Researcher: Which surface does the binder cover on our target, the C-terminal domain of beta-galactosidase from Pediococcus pentosaceus? We start from a nanobody, and both chains are numbered sequentially, without an antibody scheme.

Target: MDKYSLRDSQIPFENTDAHLSVQVRQDERQKYYFITNYTDNKQIALFKDSYTEMLSGNSLNGSTTLEPYQVIVATKD

Starting nanobody: EVQLQESGGGLVQAGGSLRLSCAASGRTSSIYFYGWFRQAPGKEREFVAEIIWVIGSTYYADSVKGRFTISRDNAKNTVYLQMNSLKPEDTAVYYCAAKSPLSGEYNYWGQGTQVTVSS

Backbone model:
Amino acid sequence: MDKYSLRDSQIPFENTDAHLSVQVRQDERQKYYFITNYTDNKQIALFKDSYTEMLSGNSLNGSTTLEPYQVIVATKD
Amino acid sequence: EVQLQESGGGLVQAGGSLRLSCAASGRTSSIYFYGWFRQAPGKEREFVAEIIWVIGSTYYADSVKGRFTISRDNAKNTVYLQMNSLKPEDTAVYYCAAKSPLSGEYNYWGQGTQVTVSS
């Protein structure tokens, strides 16, 4: 059932060996990246481009910290 | 910690329509995925439809595309499955399910509701 898993080249952040998982969904408007820190340690995502975090409205560009077990929903600007 | 309660199942003639409801309670979240699965006698449970609460995007099994519609109602914290143009092969127990994006699989399940489509 997990047909939404991504290969490294489709991940929105460049440090693909971080302990972060990505699930992608899309509709007619855009792709939505569900990025999760599945560990009990902070993780850093180094975003390749400019994204917006949909729940908070915050910008995601460059270095972004995800707290333990945090989920963010990213959309590409 | 998510509780799901299905309702709306029943007997319907082929070509008819039926709407299933799934009331969600407990520790729900806008990032959760909600789905409908079904299991016919002697068969494995199969995916029917999914909606992602926060974005409203929907996904369907090929066998139901164009006939079934999954939707949500924020105020009632409820997921629906509108089933149109029903066929005898749609006969099954229908289950509402939920998962967090942290889960690789659906891990919250309702008790199921029987849908029987007579020819």

Modeller: The site is mostly beta strands, with adjoining loops and a little helix. All structures and binding outcomes here are computed rather than measured. The starting nanobody has no reliable placement on the target. Each candidate is compared with the template, the best design so far.

Researcher: What does Y59F+L102F do to the nanobody?

Modeller: It is expected to help greatly, and becomes the template. The binder now settles into place, with F59 in CDR2 against the target's R25, Q26 and D27, and F102 in CDR3 against its T36, Y38, Y69 and V71. Phenylalanine plausibly suits that aromatic patch, but the two substitutions share the credit.

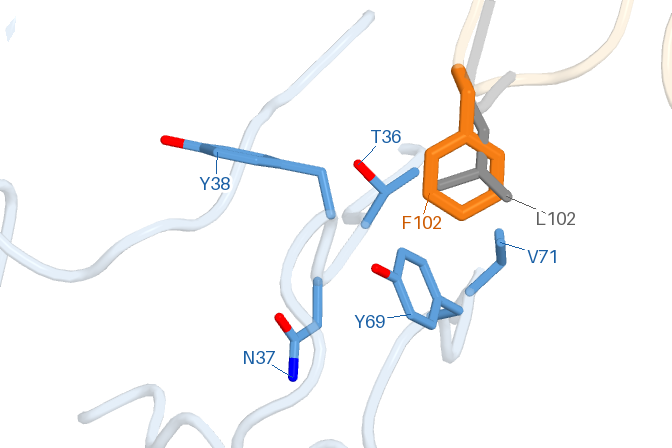
Binder substitution L102F beside target T36, N37, Y38, Y69 and V71, with the old side chain gray, the new one orange and target residues blue. Dashes in these pictures mark polar contacts in a single prediction; the text follows the consensus of the predictions, so the two can differ.

Researcher: And F59N+G104D?

Modeller: This candidate is far less likely to bind, by the model. The binder shifts, and the small, polar N59 loses the ring's packing on target R25, Q26 and D27. In CDR3, G104 only grazes the target's D2, and aspartate makes no lasting contact, perhaps because like charges repel.

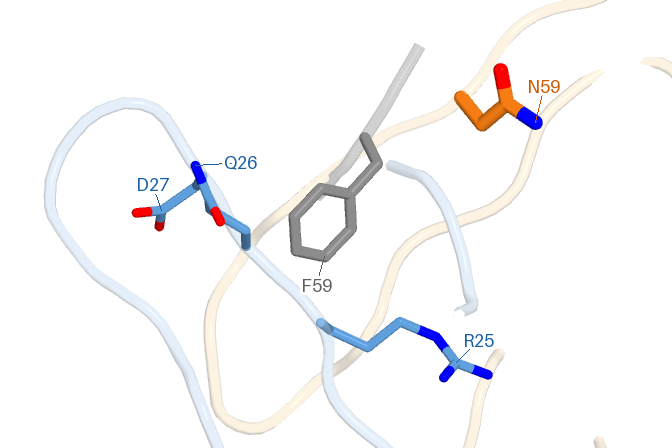
Binder substitution F59N near target R25, Q26 and D27.

Researcher: How does F33H+S103N fare?

Modeller: It is expected to hurt badly, leaving no dependable placement. In the template, F33 in CDR1 rests on target R25 and F34, and S103 in CDR3 makes a backbone hydrogen bond to target Q23. Histidine may be too polar for that packing, though either substitution could be responsible.

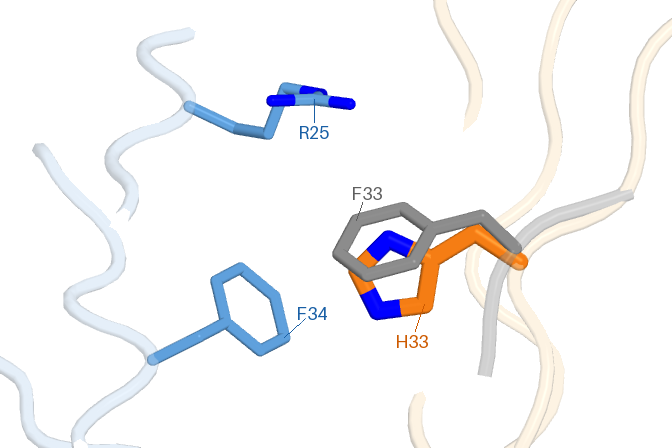
Binder substitution F33H, laid onto the template's pose, with target R25 and F34.

Researcher: What about S100N+F102N, both in CDR3?

Modeller: Binding is much less likely, by the model, and the docking becomes uncertain. The binder's S100 only brushes target Q23, so I suspect position 102, where asparagine cannot match a ring's coverage of the target's tyrosines.

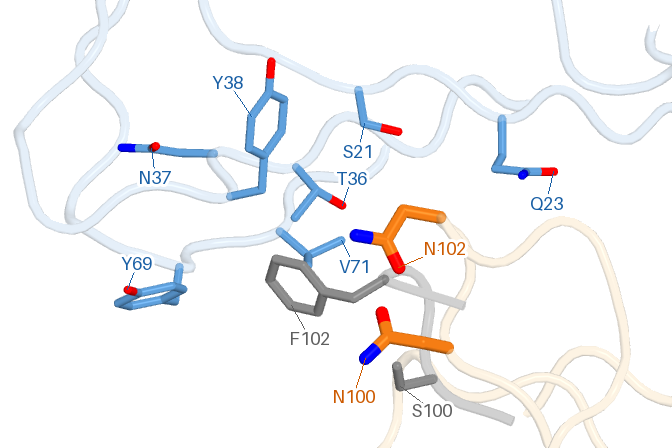
Binder substitutions F102N and S100N near target Q23, T36, Y38, Y69 and V71.

Researcher: What happens with Y32P+G104N?

Modeller: The pair is expected to hurt a great deal. The binder's Y32, in CDR1, lies against target F34 and V71, and the candidate has no settled position. Proline removes that ring and restricts the backbone, while replacing G104 could alter the shape of CDR3.

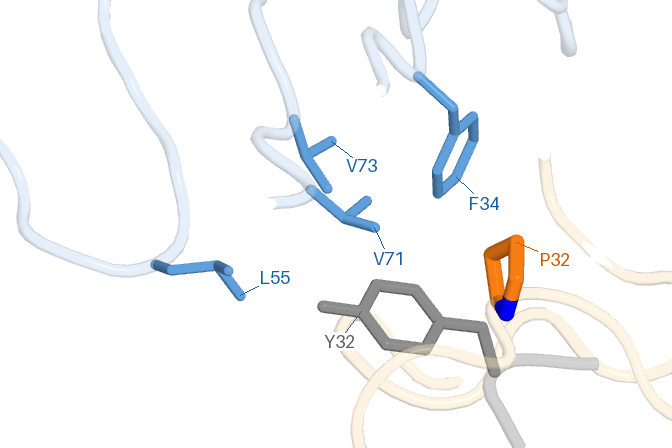
Binder substitution Y32P near target F34, L55, V71 and V73.

Researcher: And F33W+I52K+S100D+Y106T?

Modeller: By the model, this one is far less likely to bind, and no clear complex emerges. The template's F33 and its CDR2 residue I52 both press on target R25 and F34, whereas Y106 makes no lasting contact. Lysine at 52 would bring positive charge beside an arginine, a plausible problem that isn't isolated here.

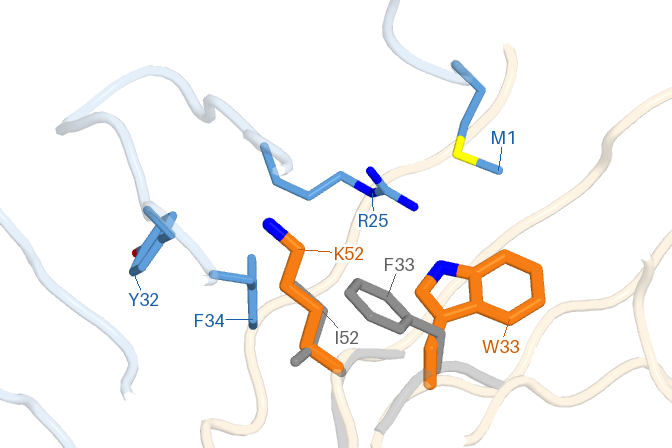
Binder substitutions I52K and F33W, laid onto the template's pose, near target R25, Y32 and F34.

Researcher: What comes of F33L+I52M+I55V+P101A?

Modeller: They are expected to hurt severely, with no reliable placement left. Besides positions 33 and 52, they alter I55 in CDR2, which touches the target's Y32 and M54, and P101 in CDR3, which covers target T36 and V71 and hydrogen-bonds through the backbone to Q23. All remain nonpolar, so shape probably matters too.

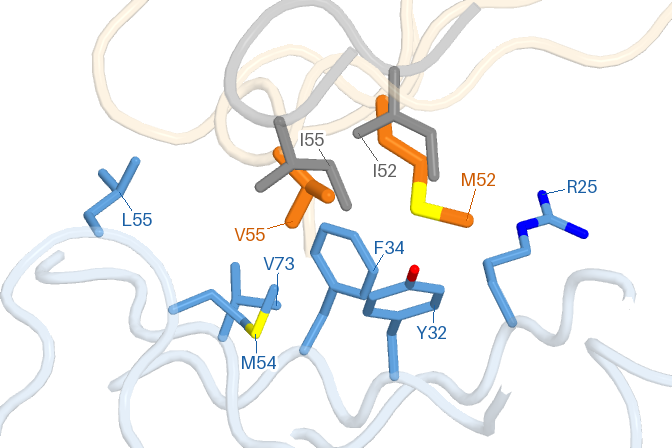
Binder substitutions I55V and I52M near target R25, Y32, F34 and M54.

Researcher: What does the binder's Y32S do alone?

Modeller: It makes binding far less likely, by the model. This substitution is enough to unsettle the whole complex. Serine is too short to replace the ring against target F34 and V71, which suggests that this packing anchors the binder and fits the result with Y32P.

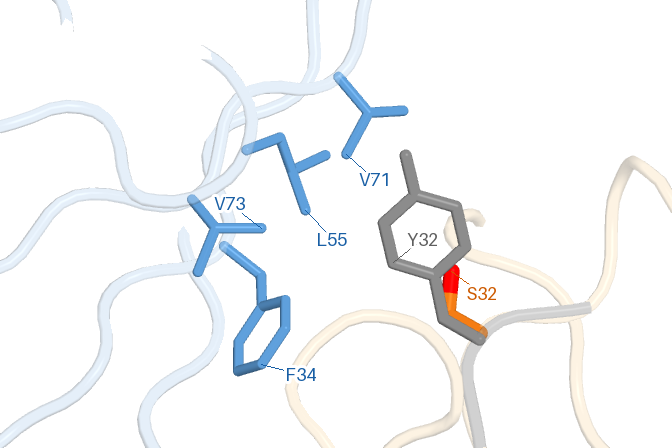
Binder substitution Y32S, laid onto the template's pose, with target F34, L55, V71 and V73.

Researcher: How about I31N+F59Y+K99R+F102L?

Modeller: Expect these to hurt heavily. Restoring the starting residues at 59 and 102 probably explains why the docking is uncertain again. The binder's I31, in CDR1, has no stable contact. Its K99, in CDR3, hydrogen-bonds to target Q23 but sits near the positive R25, and arginine keeps that like charge.

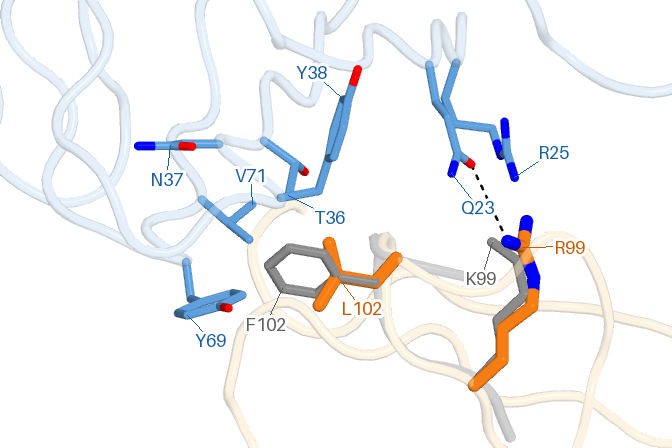
Binder substitutions F102L and K99R near target Q23, R25, T36, Y38, Y69 and V71.

Researcher: And I52T+F59V+G104K+Y106N?

Modeller: That candidate is much less likely to bind, by the model, and finds no convincing position. Threonine and valine shrink two side chains that lean on target R25, which may thin the packing, although the CDR3 substitutions could contribute.

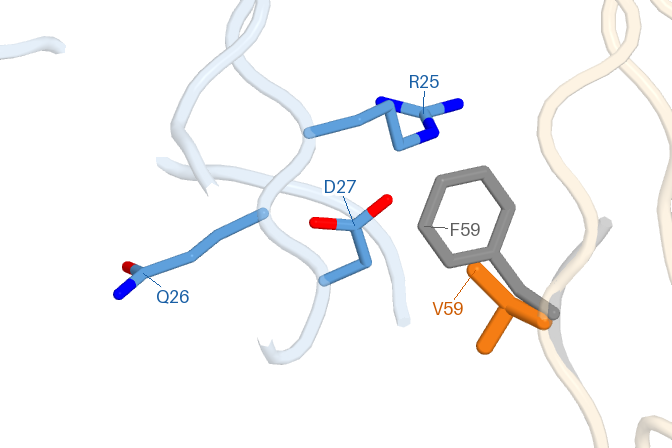
Binder substitution F59V, laid onto the template's pose, with target R25, Q26 and D27.

Researcher: What is the prediction for F33E+F59Y?

Modeller: They are expected to hurt greatly, again leaving the placement unresolved. Glutamate might pair with target R25, but it gives up the ring against F34. Tyrosine adds a hydroxyl where F59 meets target R25, Q26 and D27. Their effects can't be separated.

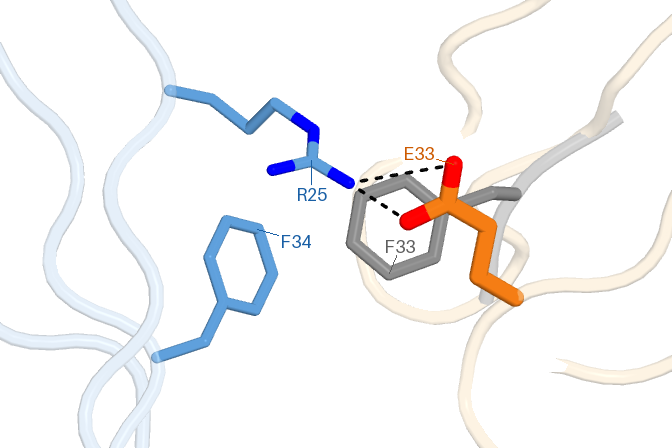
Binder substitution F33E beside target R25 and F34.

Researcher: What about G104P?

Modeller: It is expected to help, and the candidate becomes the template. Like glycine, proline grazes target D2, and it adds only a light touch on Q23, so contacts explain little. It may steady CDR3 in a suitable shape.

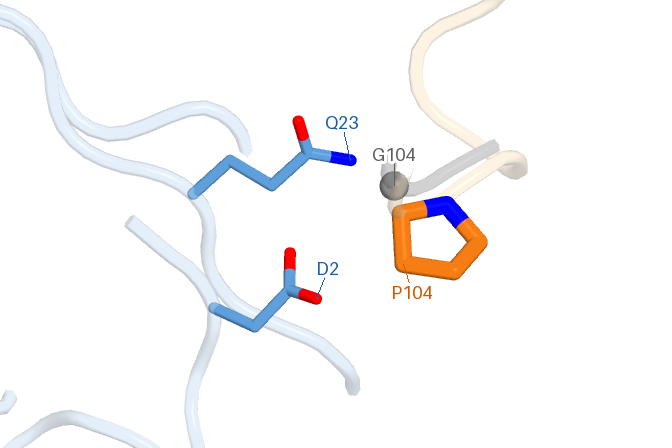
Binder substitution G104P near target D2 and Q23.

Researcher: How does F33W+I55V compare?

Modeller: It is less likely to bind, by the model, so the template stays. The larger W33 reaches target Q23 as well as R25 and F34, and binder S57 gains packing and a hydrogen bond with the target's Y32. However, V55 keeps M54 but loses the target's Y32, binder V54 leaves target L55, and binder P101 leaves target T36. Those losses may outweigh the gains.

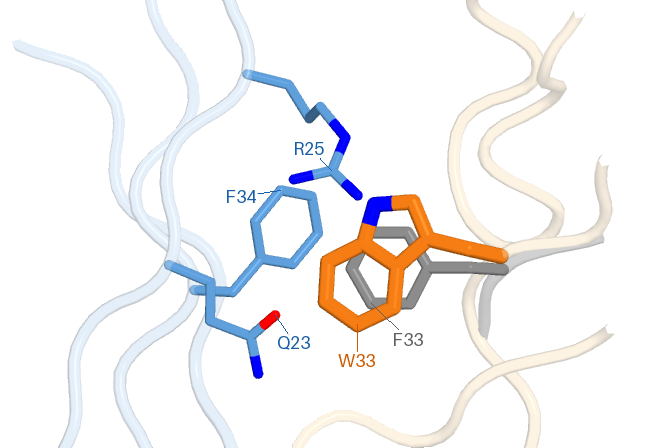
Binder substitution F33W with target Q23, R25 and F34.

Researcher: And F33K+E50P+S103D+P104R?

Modeller: The combination is expected to hurt badly, and no trustworthy complex remains. Proline at 50, in CDR2, removes a salt bridge to target R25, while K33 would put positive charge where a ring meets that arginine. The candidate also replaces S103, with its backbone bond to target Q23, and the helpful P104, so there are several possible causes.

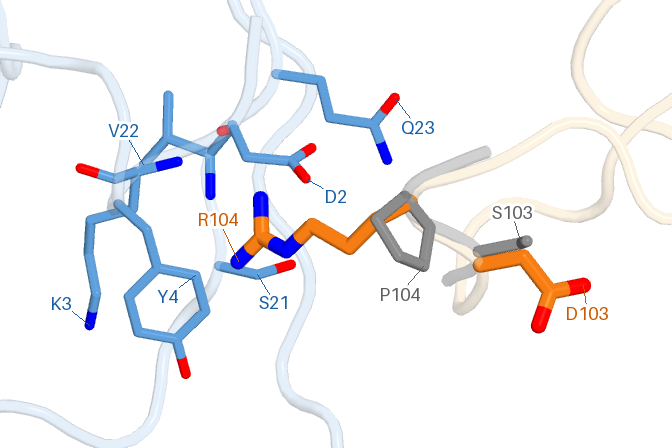
Binder substitutions P104R and S103D, laid onto the template's pose, near target D2, K3 and Q23.

Researcher: What does F33W+I55V+K99Q+P101V give?

Modeller: A candidate more likely to bind, by the model, and a new template. Since F33W+I55V alone is expected to hurt, K99Q and P101V together make the difference. Q99 keeps the hydrogen bond to target Q23 and adds one to R25, probably relieving repulsion too. V101 retains proline's contacts, and W33 again reaches Q23. V55 gives up target M54 but holds the target's Y32, now joined by binder I52 and S57, while F102 slips off target V71.

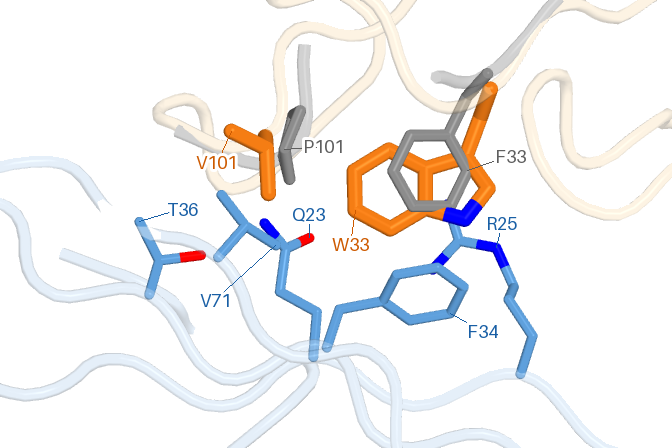
Binder substitutions P101V and F33W with target Q23, R25, F34, T36 and V71.

Researcher: And F59I?

Modeller: It is expected to make little difference, so the template stays. Isoleucine still covers target R25, Q26 and D27, though not the target's Y32, suggesting a ring isn't essential here. Binder S57 switches its hydrogen bond from that tyrosine to D27, and V55 regains target M54, but V101 loses target T36 and F102 loses target Y38.

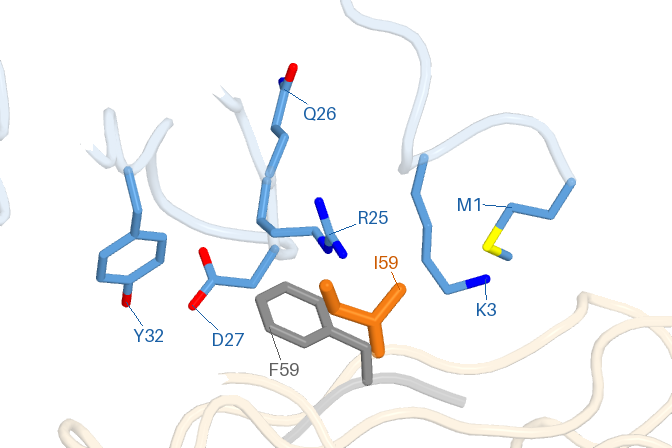
Binder substitution F59I near target R25, Q26, D27 and Y32.

Researcher: Which design is best overall?

Modeller: The one carrying F33W+I55V+Y59F+K99Q+P101V+L102F+G104P. By the model, it is far more likely to bind than the start, and its interface is predicted with confidence.

Final nanobody: EVQLQESGGGLVQAGGSLRLSCAASGRTSSIYWYGWFRQAPGKEREFVAEIIWVVGSTFYADSVKGRFTISRDNAKNTVYLQMNSLKPEDTAVYYCAAQSVFSPEYNYWGQGTQVTVSS

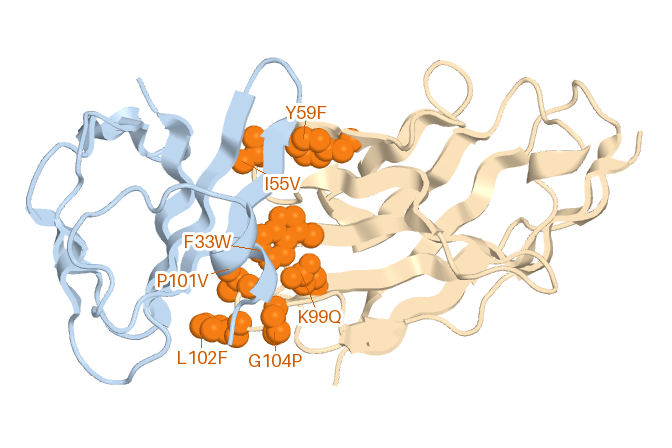
The whole final complex, with the target pale blue, the binder pale orange and side chains that differ from the start as orange spheres.

Researcher: So what does this target want from a binder?

Modeller: The predictions favor broad packing, with polar partners for the target's R25 and Q23. On the binder, they favor tyrosine at 32 against target F34 and V71, an aromatic at 33 and isoleucine at 52 against R25 and F34, and phenylalanine at 102 against T36, Y38 and Y69. Position 59 accepts phenylalanine or isoleucine, and the binder's V54, V55 and S57 cover target L55 and Y32.

Target R25 is best met by the binder's E50 and a neutral Q99, the latter favored in company with V101. Backbone hydrogen bonds from binder positions 101 and 103 hold target Q23, and proline is preferred to glycine at 104.

The clearest thing to avoid is shrinking the binder's Y32 to serine. On evidence from combined substitutions, the predictions also disfavor small or polar replacements at 33, 52, 59 and 102, positive charge near target R25, and F33W+I55V without the accompanying changes in CDR3.